What a nanobody needs to bind an Mce-associated membrane protein

The target is an Mce-associated membrane protein from Actinomyces oris, or possibly one domain of it. The binding site spans helices bearing aromatic and charged side chains, neighbouring strands and an acidic loop.

Target sequence: MASIPKDLDAEQSQVIKAYVDYDRATWDAYRDMNGTTAVESVTTGDQYQAFKKVYDERAAAGQHVEGEASTAITSVQINPDRYSSTVTVCADETKVRLISQDGAQVPSDDLGHKISLAVSLIKNDQGWVVNYSSVESVDQC

Starting nanobody: QVQLVESGGGLVQAGGSLRLSCAASGSFYRIFRMGWYRQAPGKQRELVAAISLNGDTEYADSVKGRFTLSRDNAKNTVYLQMNSLKPEDTAVYYCNVRSGVDYWGQGTQVTVSS

Predicted complex (target, then binder):
């Protein structure tokens, strides 16, 4: 993480940790292409399936990710129900690229941008997990 | 579970108008681009219009000035306003969502009679 908001309470800190774990697990899975088990425990089942659909297509094509995103968390808010939360981030993915089995860069409209995300989390019996993320803007943060 | 719900197709006379809509629901990795493709019998599926989250739009040359694509970000919905329709616009129109992979709707028939 490039930055995290200051003055977090204990619950906000747990939400931030859950997002950081998700961010690391998803990027590591796409870089390493050694399976998706680490992602399954940090997301809801539907979000895991959305992630896995992308992973499986890249795996079938012999592709992997290279580079690292630099992510700034700009806000965290616990919703009034206390079981859902929102994290906003600016993800600098300008150094991230998709690589073929031949080592050549594969065109990908989805990578190589600065992306503003609104990320929804929910709290289950084992803690906070990522439920979905929404791209709010491209190249404007 | 991803769903793309298309609506607004139908039969219209040449010179008429139709408005297509596509609502995207379910869990996406990250929606990056939405738009419309079309396929006429015996032809390849071709881009009609697409909009990225930057607001950048792309239109096929054959529809520029006649078709307008817009997006409602809050509803994850795109609309294709089709004006001055011609018989050559007759095709099945498919909603497309790019979110790490391409998702496709089932298609909605547009038929323009002369």
């Amino acid at each position: 993480m490039a930055s995290i908001p200051k003055d977090l309470d204990a619950e906000q800190s747990q939400v931030i940790k859950a997002y950081v774990d998700y961010d690391r697990a998803t990027w590591d899975a796409y870089r390493d292409m050694n399976g998706t088990t680490a992602v399954e425990s940090v997301t809801t089942g539907d979000q895991y399936q959305a992630f896995k659909k992308v992973y499986d297509e890249r795996a079938a094509a012999g592709q992997h990710v290279e580079g690292e995103a630099s992510t700034a968390i700009t806000s965290v808010q616990i919703n009034p129900d206390r079981y859902s939360s929102t994290v906003t981030v600016c993800a600098d993915e300008t150094k991230v690229r998709l690589i073929s089995q031949d080592g050549a860069q594969v065109p990908s409209d989805d990578l190589g941008h600065k992306i503003s995300l609104a990320v929804s989390l929910i709290k289950n019996d084992q803690g906070w997990v990522v439920n979905y993320s929404s791209v709010e803007s491209v190249d404007q943060c | 579970q991803v769903q793309l719900v298309e609506s607004g197709g139908g039969l219209v006379q040449a010179g008429g108008s139709l408005r297509l809509s596509c609502a995207a629901s379910g869990s996406f990795y990250r929606i990056f681009r939405m738009g419309w493709y079309r396929q006429a019998p015996g032809k390849q599926r071709e881009l009609v219009a697409a909009i990225s989250l930057n607001g950048d739009t792309e239109y096929a040359d054959s529809v520029k000035g006649r078709f307008t694509l817009s997006r409602d970000n809050a509803k994850n919905t795109v609309y294709l306003q089709m004006n001055s329709l011609k018989p050559e616009d007759t095709a099945v129109y498919y909603c497309n969502v790019r979110s790490g992979v391409d998702y496709w709707g089932q298609g909605t028939q547009v038929t323009v009679s002369s």

Residues are numbered sequentially along each chain, not by an antibody scheme. Every change is made in the nanobody, on the running best. All structures, and all verdicts on whether a change helps binding, are computed rather than measured.

1. What happens on changing tyrosine 29 to valine and serine 99 to glutamate? The variant ranks lower, and its pose is too uncertain to interpret. In the starting design, Tyr29 in CDR1 rests against target Tyr30, Phe51 and Val54, a patch that valine may be too short to cover. Glu99 could also bring an unwelcome negative charge near target Asp110.

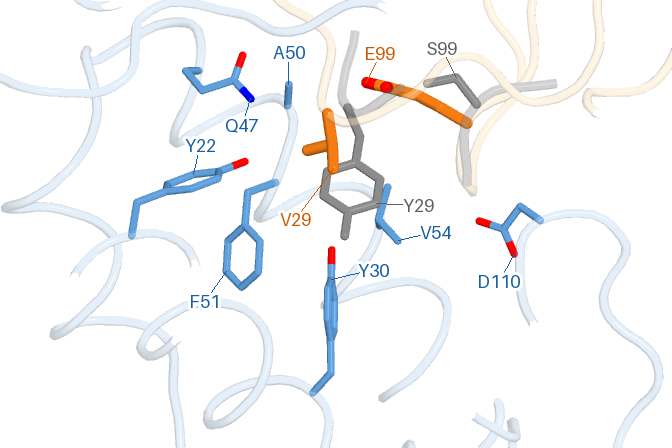
Tyrosine 29 to valine and serine 99 to glutamate near target Tyr30, Phe51 and Asp110, with old side chains gray, new ones orange and target residues blue. These views use one predicted model apiece and draw its polar contacts as dashes; the text goes by what most predictions agree on, which may be fewer bonds.

2. How do serine 27 to asparagine and phenylalanine 32 to isoleucine fare? Predicted affinity rises sharply, making this the running best. Asn27 keeps serine's contact with target Asp46 and adds hydrogen bonds to target Gln47 and the Asn131 backbone. Ile32 retains target Asp109 from phenylalanine's broader footprint. The nanobody's Arg30 gains a salt bridge to target Asp110, while Arg33 and Arg98 lose theirs to that loop. Either change could account for the gain.

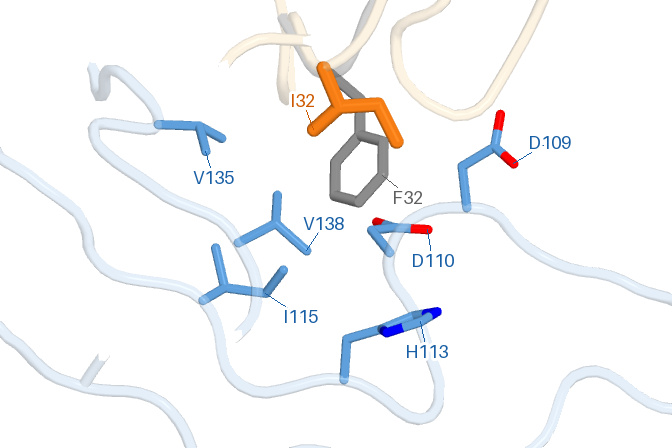
Phenylalanine 32 to isoleucine beside target Asp109, Asp110, His113 and Val138.

3. What follows from arginine 30 to threonine with tyrosine 103 to asparagine? The variant ranks far lower, with no reliable binding pose. Arg30 in CDR1 pairs with target Glu93 and Asp110, which short, neutral threonine cannot do. The tyrosine ring that CDR3 lays against target Lys53 is removed too, so the cause may be shared.

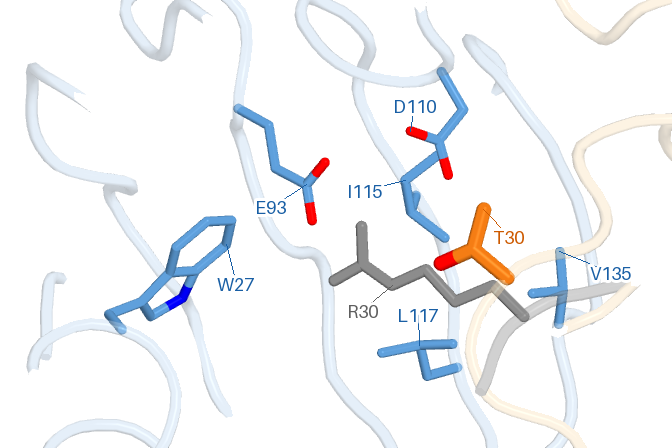
Arginine 30 to threonine near target Glu93, Asp110 and Val135.

4. Now take asparagine 27 to serine, serine 52 to threonine and leucine 53 to valine: what results? The set is predicted to stabilize the complex and is carried forward. Ser27 gives up asparagine's hydrogen bonds, so these appear dispensable. In CDR2, position 52 has no lasting target contact either way, and Val53 meets target Val135, Glu136 and Ser137 just as leucine does. The contacts do not explain the improvement.

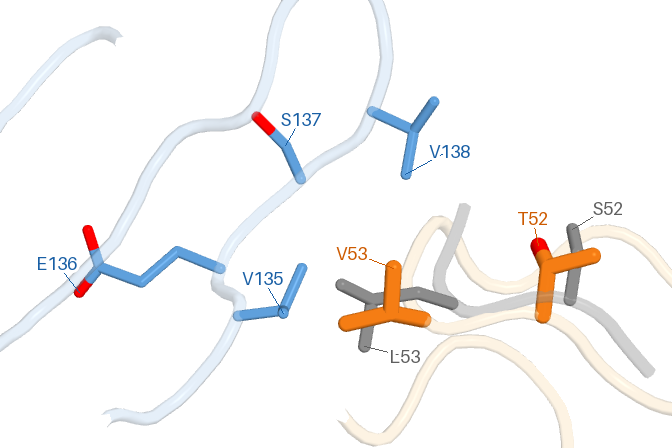
Leucine 53 to valine and serine 52 to threonine by the target strand from Val135 to Val138.

5. What is the effect of tyrosine 29 to glutamate, serine 99 to arginine and glycine 100 to valine? Predicted affinity falls steeply. Glu29 hydrogen-bonds to target Tyr22 and Gln47 but leaves target Tyr30 and Val54, probably a poor exchange for a ring on a hydrophobic surface. In CDR3, Arg99 only grazes the target, as serine does, while Val100 reaches target Glu57 and Arg58. The nanobody's Arg30 also loses its bridge to target Asp110.

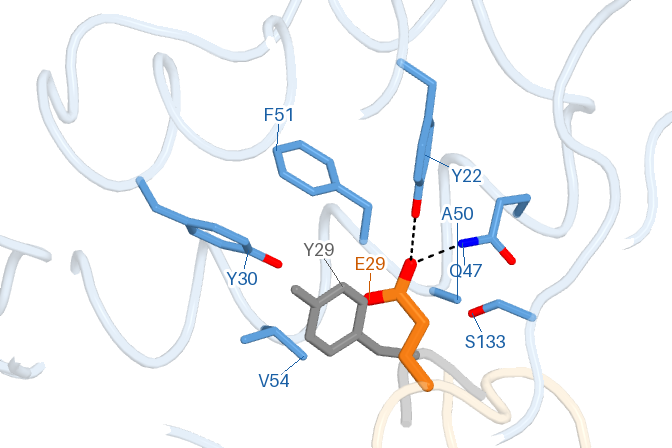
Tyrosine 29 to glutamate among target Tyr22, Tyr30, Gln47 and Val54.

6. Where do asparagine 54 to tyrosine and glycine 100 to valine leave the design? It ranks lower. Asn54 in CDR2 hydrogen-bonds to the backbone of target Val138, whereas tyrosine only leans on that residue. Val100 makes firmer contact with target Val54 than glycine does, but this may not repay the lost bond or the loop's reduced freedom.

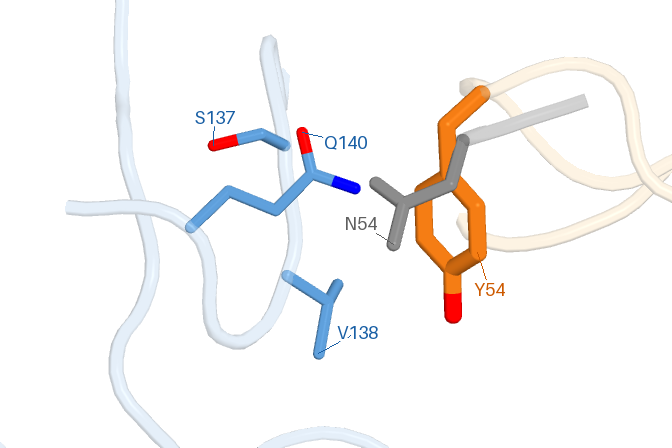
Asparagine 54 to tyrosine near target Ser137, Val138 and Gln140.

7. What about valine 53 to threonine with valine 101 to arginine? The pair is predicted to impair binding greatly. Thr53 keeps target Val135 and Glu136 but loses Ser137. Arg101 forms a salt bridge with target Glu57, yet gives up valine's contact with target Val54. Both changes make a nonpolar contact residue polar, which may cost more than the bridge returns.

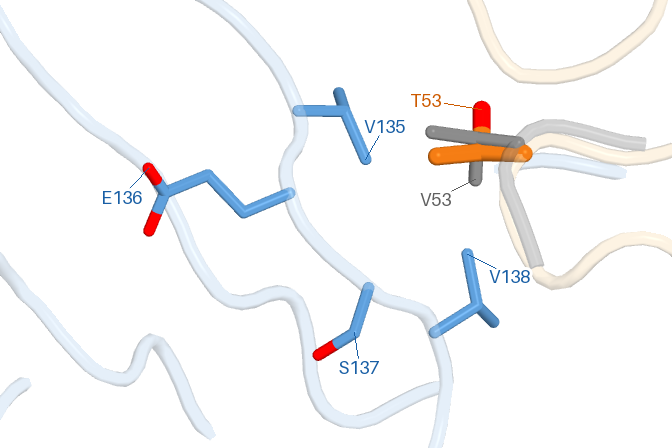
Valine 53 to threonine against target Val135, Glu136 and Ser137.

8. How does the complex respond to tyrosine 29 to lysine and tyrosine 103 to aspartate? The changes are predicted to destabilize it severely. Lys29 leaves target Tyr30 and Val54 and merely brushes target Ser133. Asp103 makes no persistent contact, and the nanobody's Val101 comes away from target Lys53 and Val54. Removing both rings seems to loosen the hold on the helices.

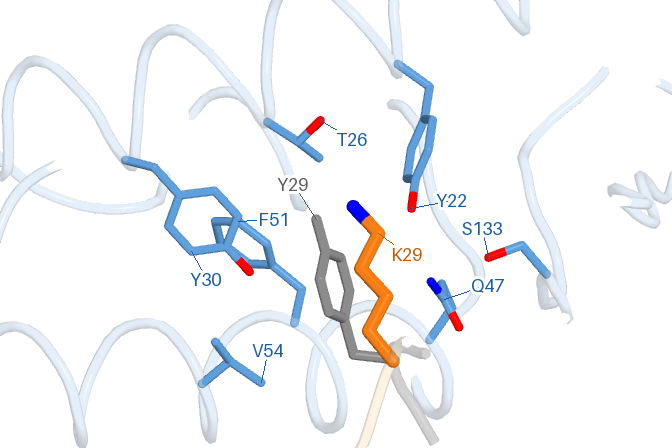
Tyrosine 29 to lysine near target Tyr30, Phe51, Val54 and Ser133.

9. What comes of serine 27 to arginine, isoleucine 31 to valine and asparagine 54 to leucine? Predicted affinity falls. Arg27 extends beyond target Asp46 to Ala50 and Tyr132 and hydrogen-bonds to target Asn131. Position 31 stays marginal beside target Val135. Leu54 touches target Ser137 and Gln140, but its side chain cannot hydrogen-bond to the target's Val138 backbone, a loss that may outweigh the added contacts.

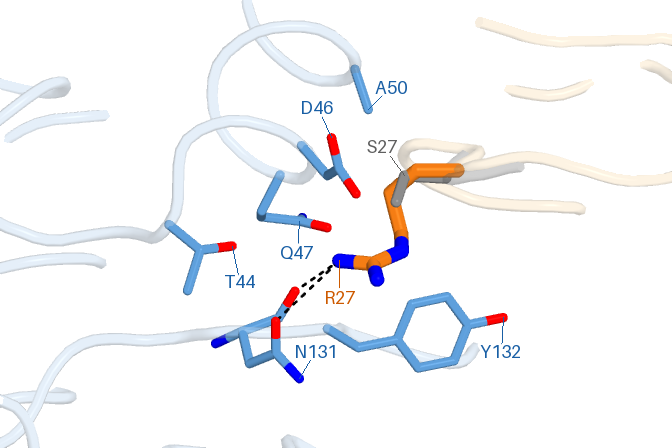
Serine 27 to arginine near target Asp46, Ala50, Asn131 and Tyr132.

10. How do tyrosine 29 to phenylalanine and asparagine 54 to histidine compare with the running best? They rank far lower. Phe29 keeps target Tyr30 and Val54, adds Ala50 and Phe51, and bonds through its backbone to target Ser133. His54 rests on target Val138 without asparagine's hydrogen bond. That loss or the missing tyrosine hydroxyl could matter, but the contacts do not account for so large a drop.

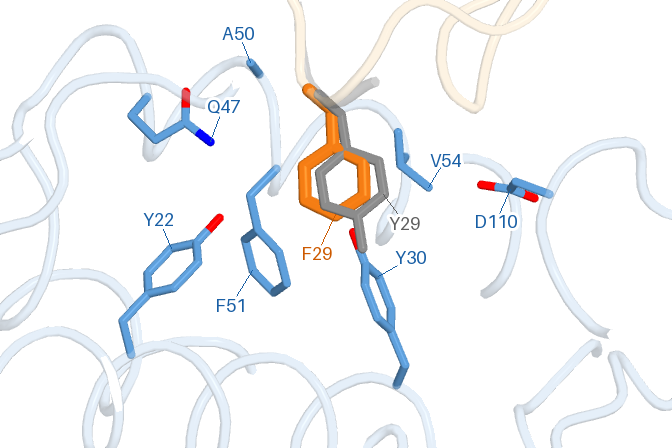
Tyrosine 29 to phenylalanine among target Tyr30, Ala50, Phe51 and Val54.

11. What do glutamate 58 to lysine and serine 99 to alanine bring? They are predicted to improve binding, and the variant becomes the running best. Position 58 in CDR2 makes no steady contact before or after, and Ala99 only skims target Val54 and Asp110. Elsewhere, the nanobody's Tyr29 regains target Phe51 and its Arg33 again pairs with target Asp109, while its Arg30 releases target Asp110. The benefit may be indirect, through loop shape or a more positive charge facing an acidic target.

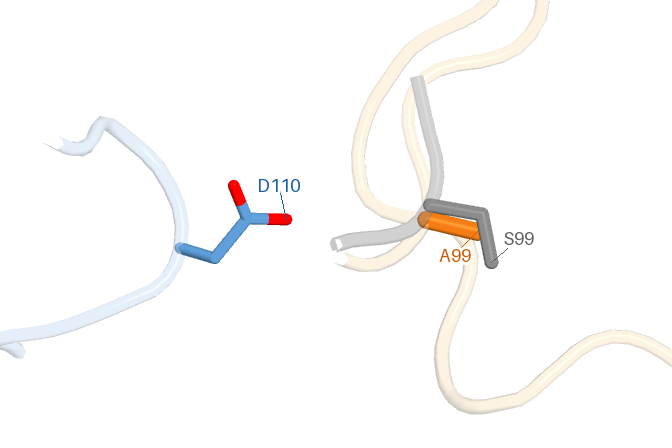
Serine 99 to alanine beside target Asp110.

12. What happens with valine 53 to methionine and tyrosine 103 to aspartate? The variant ranks lower. Met53 contacts target Val135 in place of Ser137, and the nanobody's Arg30 loses its contact with that valine, perhaps crowded out. Asp103 forms a salt bridge with target Lys53 here, though this may be worth less than a ring along the lysine's side chain.

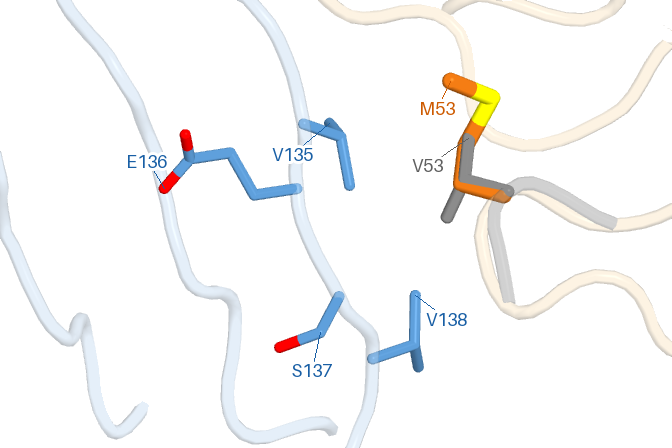
Valine 53 to methionine near target Val135 and Ser137.

13. And tyrosine 29 to glutamate, arginine 98 to leucine and tyrosine 103 to asparagine? Together they are predicted to impair binding severely. Glu29 hydrogen-bonds to target Tyr30 and still touches target Val54, but loses Phe51 and the backbone bond to Ser133. Leu98 in CDR3 lies against target Asp109 and Asp110 without arginine's salt bridge. Asn103 swaps ring contact with target Lys53 for a hydrogen bond. Each exchange could contribute.

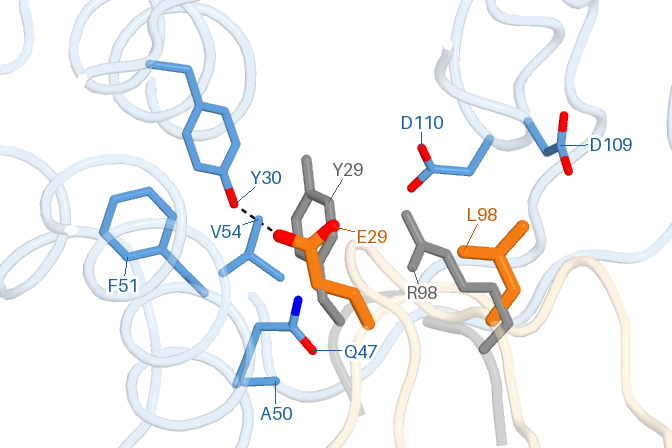
Tyrosine 29 to glutamate and arginine 98 to leucine near target Tyr30, Phe51, Asp109 and Asp110.

14. What results from arginine 30 to asparagine with asparagine 54 to isoleucine? Predicted affinity drops sharply. Asn30 keeps target Val135 and hydrogen-bonds to target Ser133, but the salt bridge to target Glu93 is gone. Ile54 trades the bond to the target's Val138 backbone for contact with Ser137 and Gln140. The new contacts seem poor substitutes for those polar anchors.

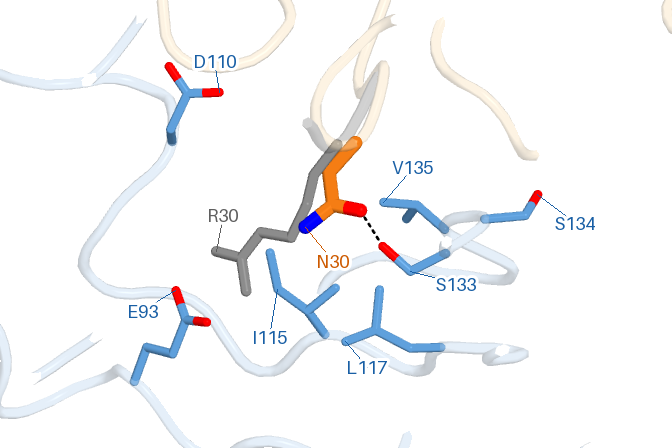
Arginine 30 to asparagine near target Glu93, Ser133 and Val135.

15. How do glycine 100 to serine and tyrosine 103 to tryptophan perform? They are predicted to destabilize the complex. Gly100 bonds through its backbone to target Asp110; serine also bonds to that aspartate and touches target Val54. Trp103 keeps target Lys53. However, the nanobody's Arg98 switches from target Asp110 to Asp109, its Arg30 picks up Asp110, and its Tyr29 loses the bond to target Ser133. The added bulk may shift the loops unfavorably.

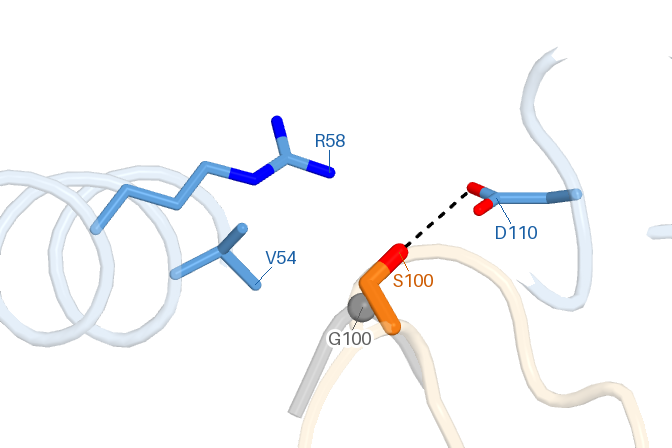
Glycine 100 to serine near target Val54, Arg58 and Asp110.

16. What follows from tyrosine 29 to arginine with valine 53 to arginine? The variant ranks far lower, and its placement on the target is uncertain. Long, charged side chains replace the ring on the target's hydrophobic patch and the compact valine beside target Ser137. Either could be a poor fit, but no dependable contacts show which.

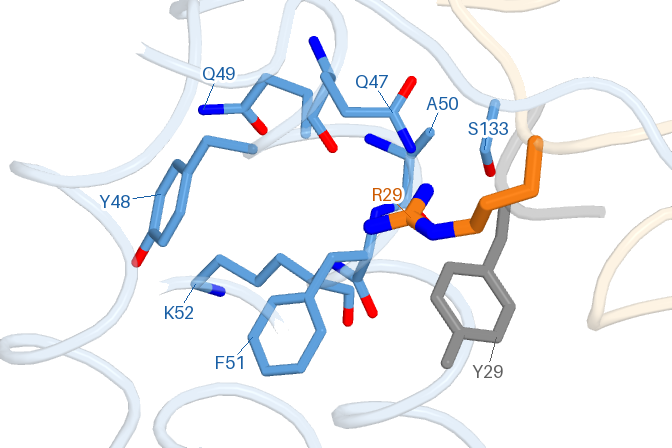
Tyrosine 29 to arginine, laid onto the earlier design's pose, near target Gln47, Ala50, Phe51 and Ser133.

The best design overall is variant 11, which ranks far above the start and has a confidently predicted interface. It carries phenylalanine 32 to isoleucine, serine 52 to threonine, leucine 53 to valine, glutamate 58 to lysine and serine 99 to alanine.

Final nanobody: QVQLVESGGGLVQAGGSLRLSCAASGSFYRIIRMGWYRQAPGKQRELVAAITVNGDTKYADSVKGRFTLSRDNAKNTVYLQMNSLKPEDTAVYYCNVRAGVDYWGQGTQVTVSS

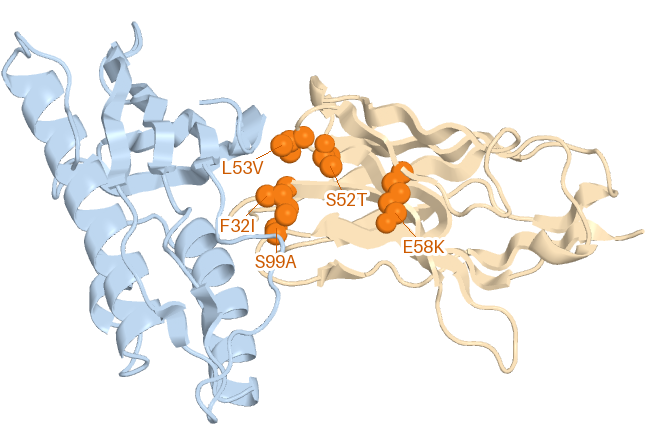
The whole final complex, with the target pale blue, the nanobody pale orange and side chains that differ from the start as orange spheres.

What does this target want from a binder? No change is tested alone, so the lessons are inferences. On the helices, the predictions favor nanobody Tyr29 against target Tyr30, Phe51 and Val54, a nonpolar Val101 beside target Val54, and Tyr103 along target Lys53. For the acidic residues they favor arginines: Arg30 for target Glu93, Arg33 for target Asp109 and Arg98 for target Asp110. Along the target's strand, they favor a compact, nonpolar nanobody Val53 and an Asn54 that hydrogen-bonds to the target's Val138 backbone.

The favored nanobody also has isoleucine at 32, small residues at 27, 99 and 100, and threonine at 52 and lysine at 58, neither in steady contact with the target. The predictions argue against charge at 29, shortening Arg30, replacing Asn54 with a bulkier or hydrophobic residue, and giving up nonpolar contact merely to add a hydrogen bond or salt bridge.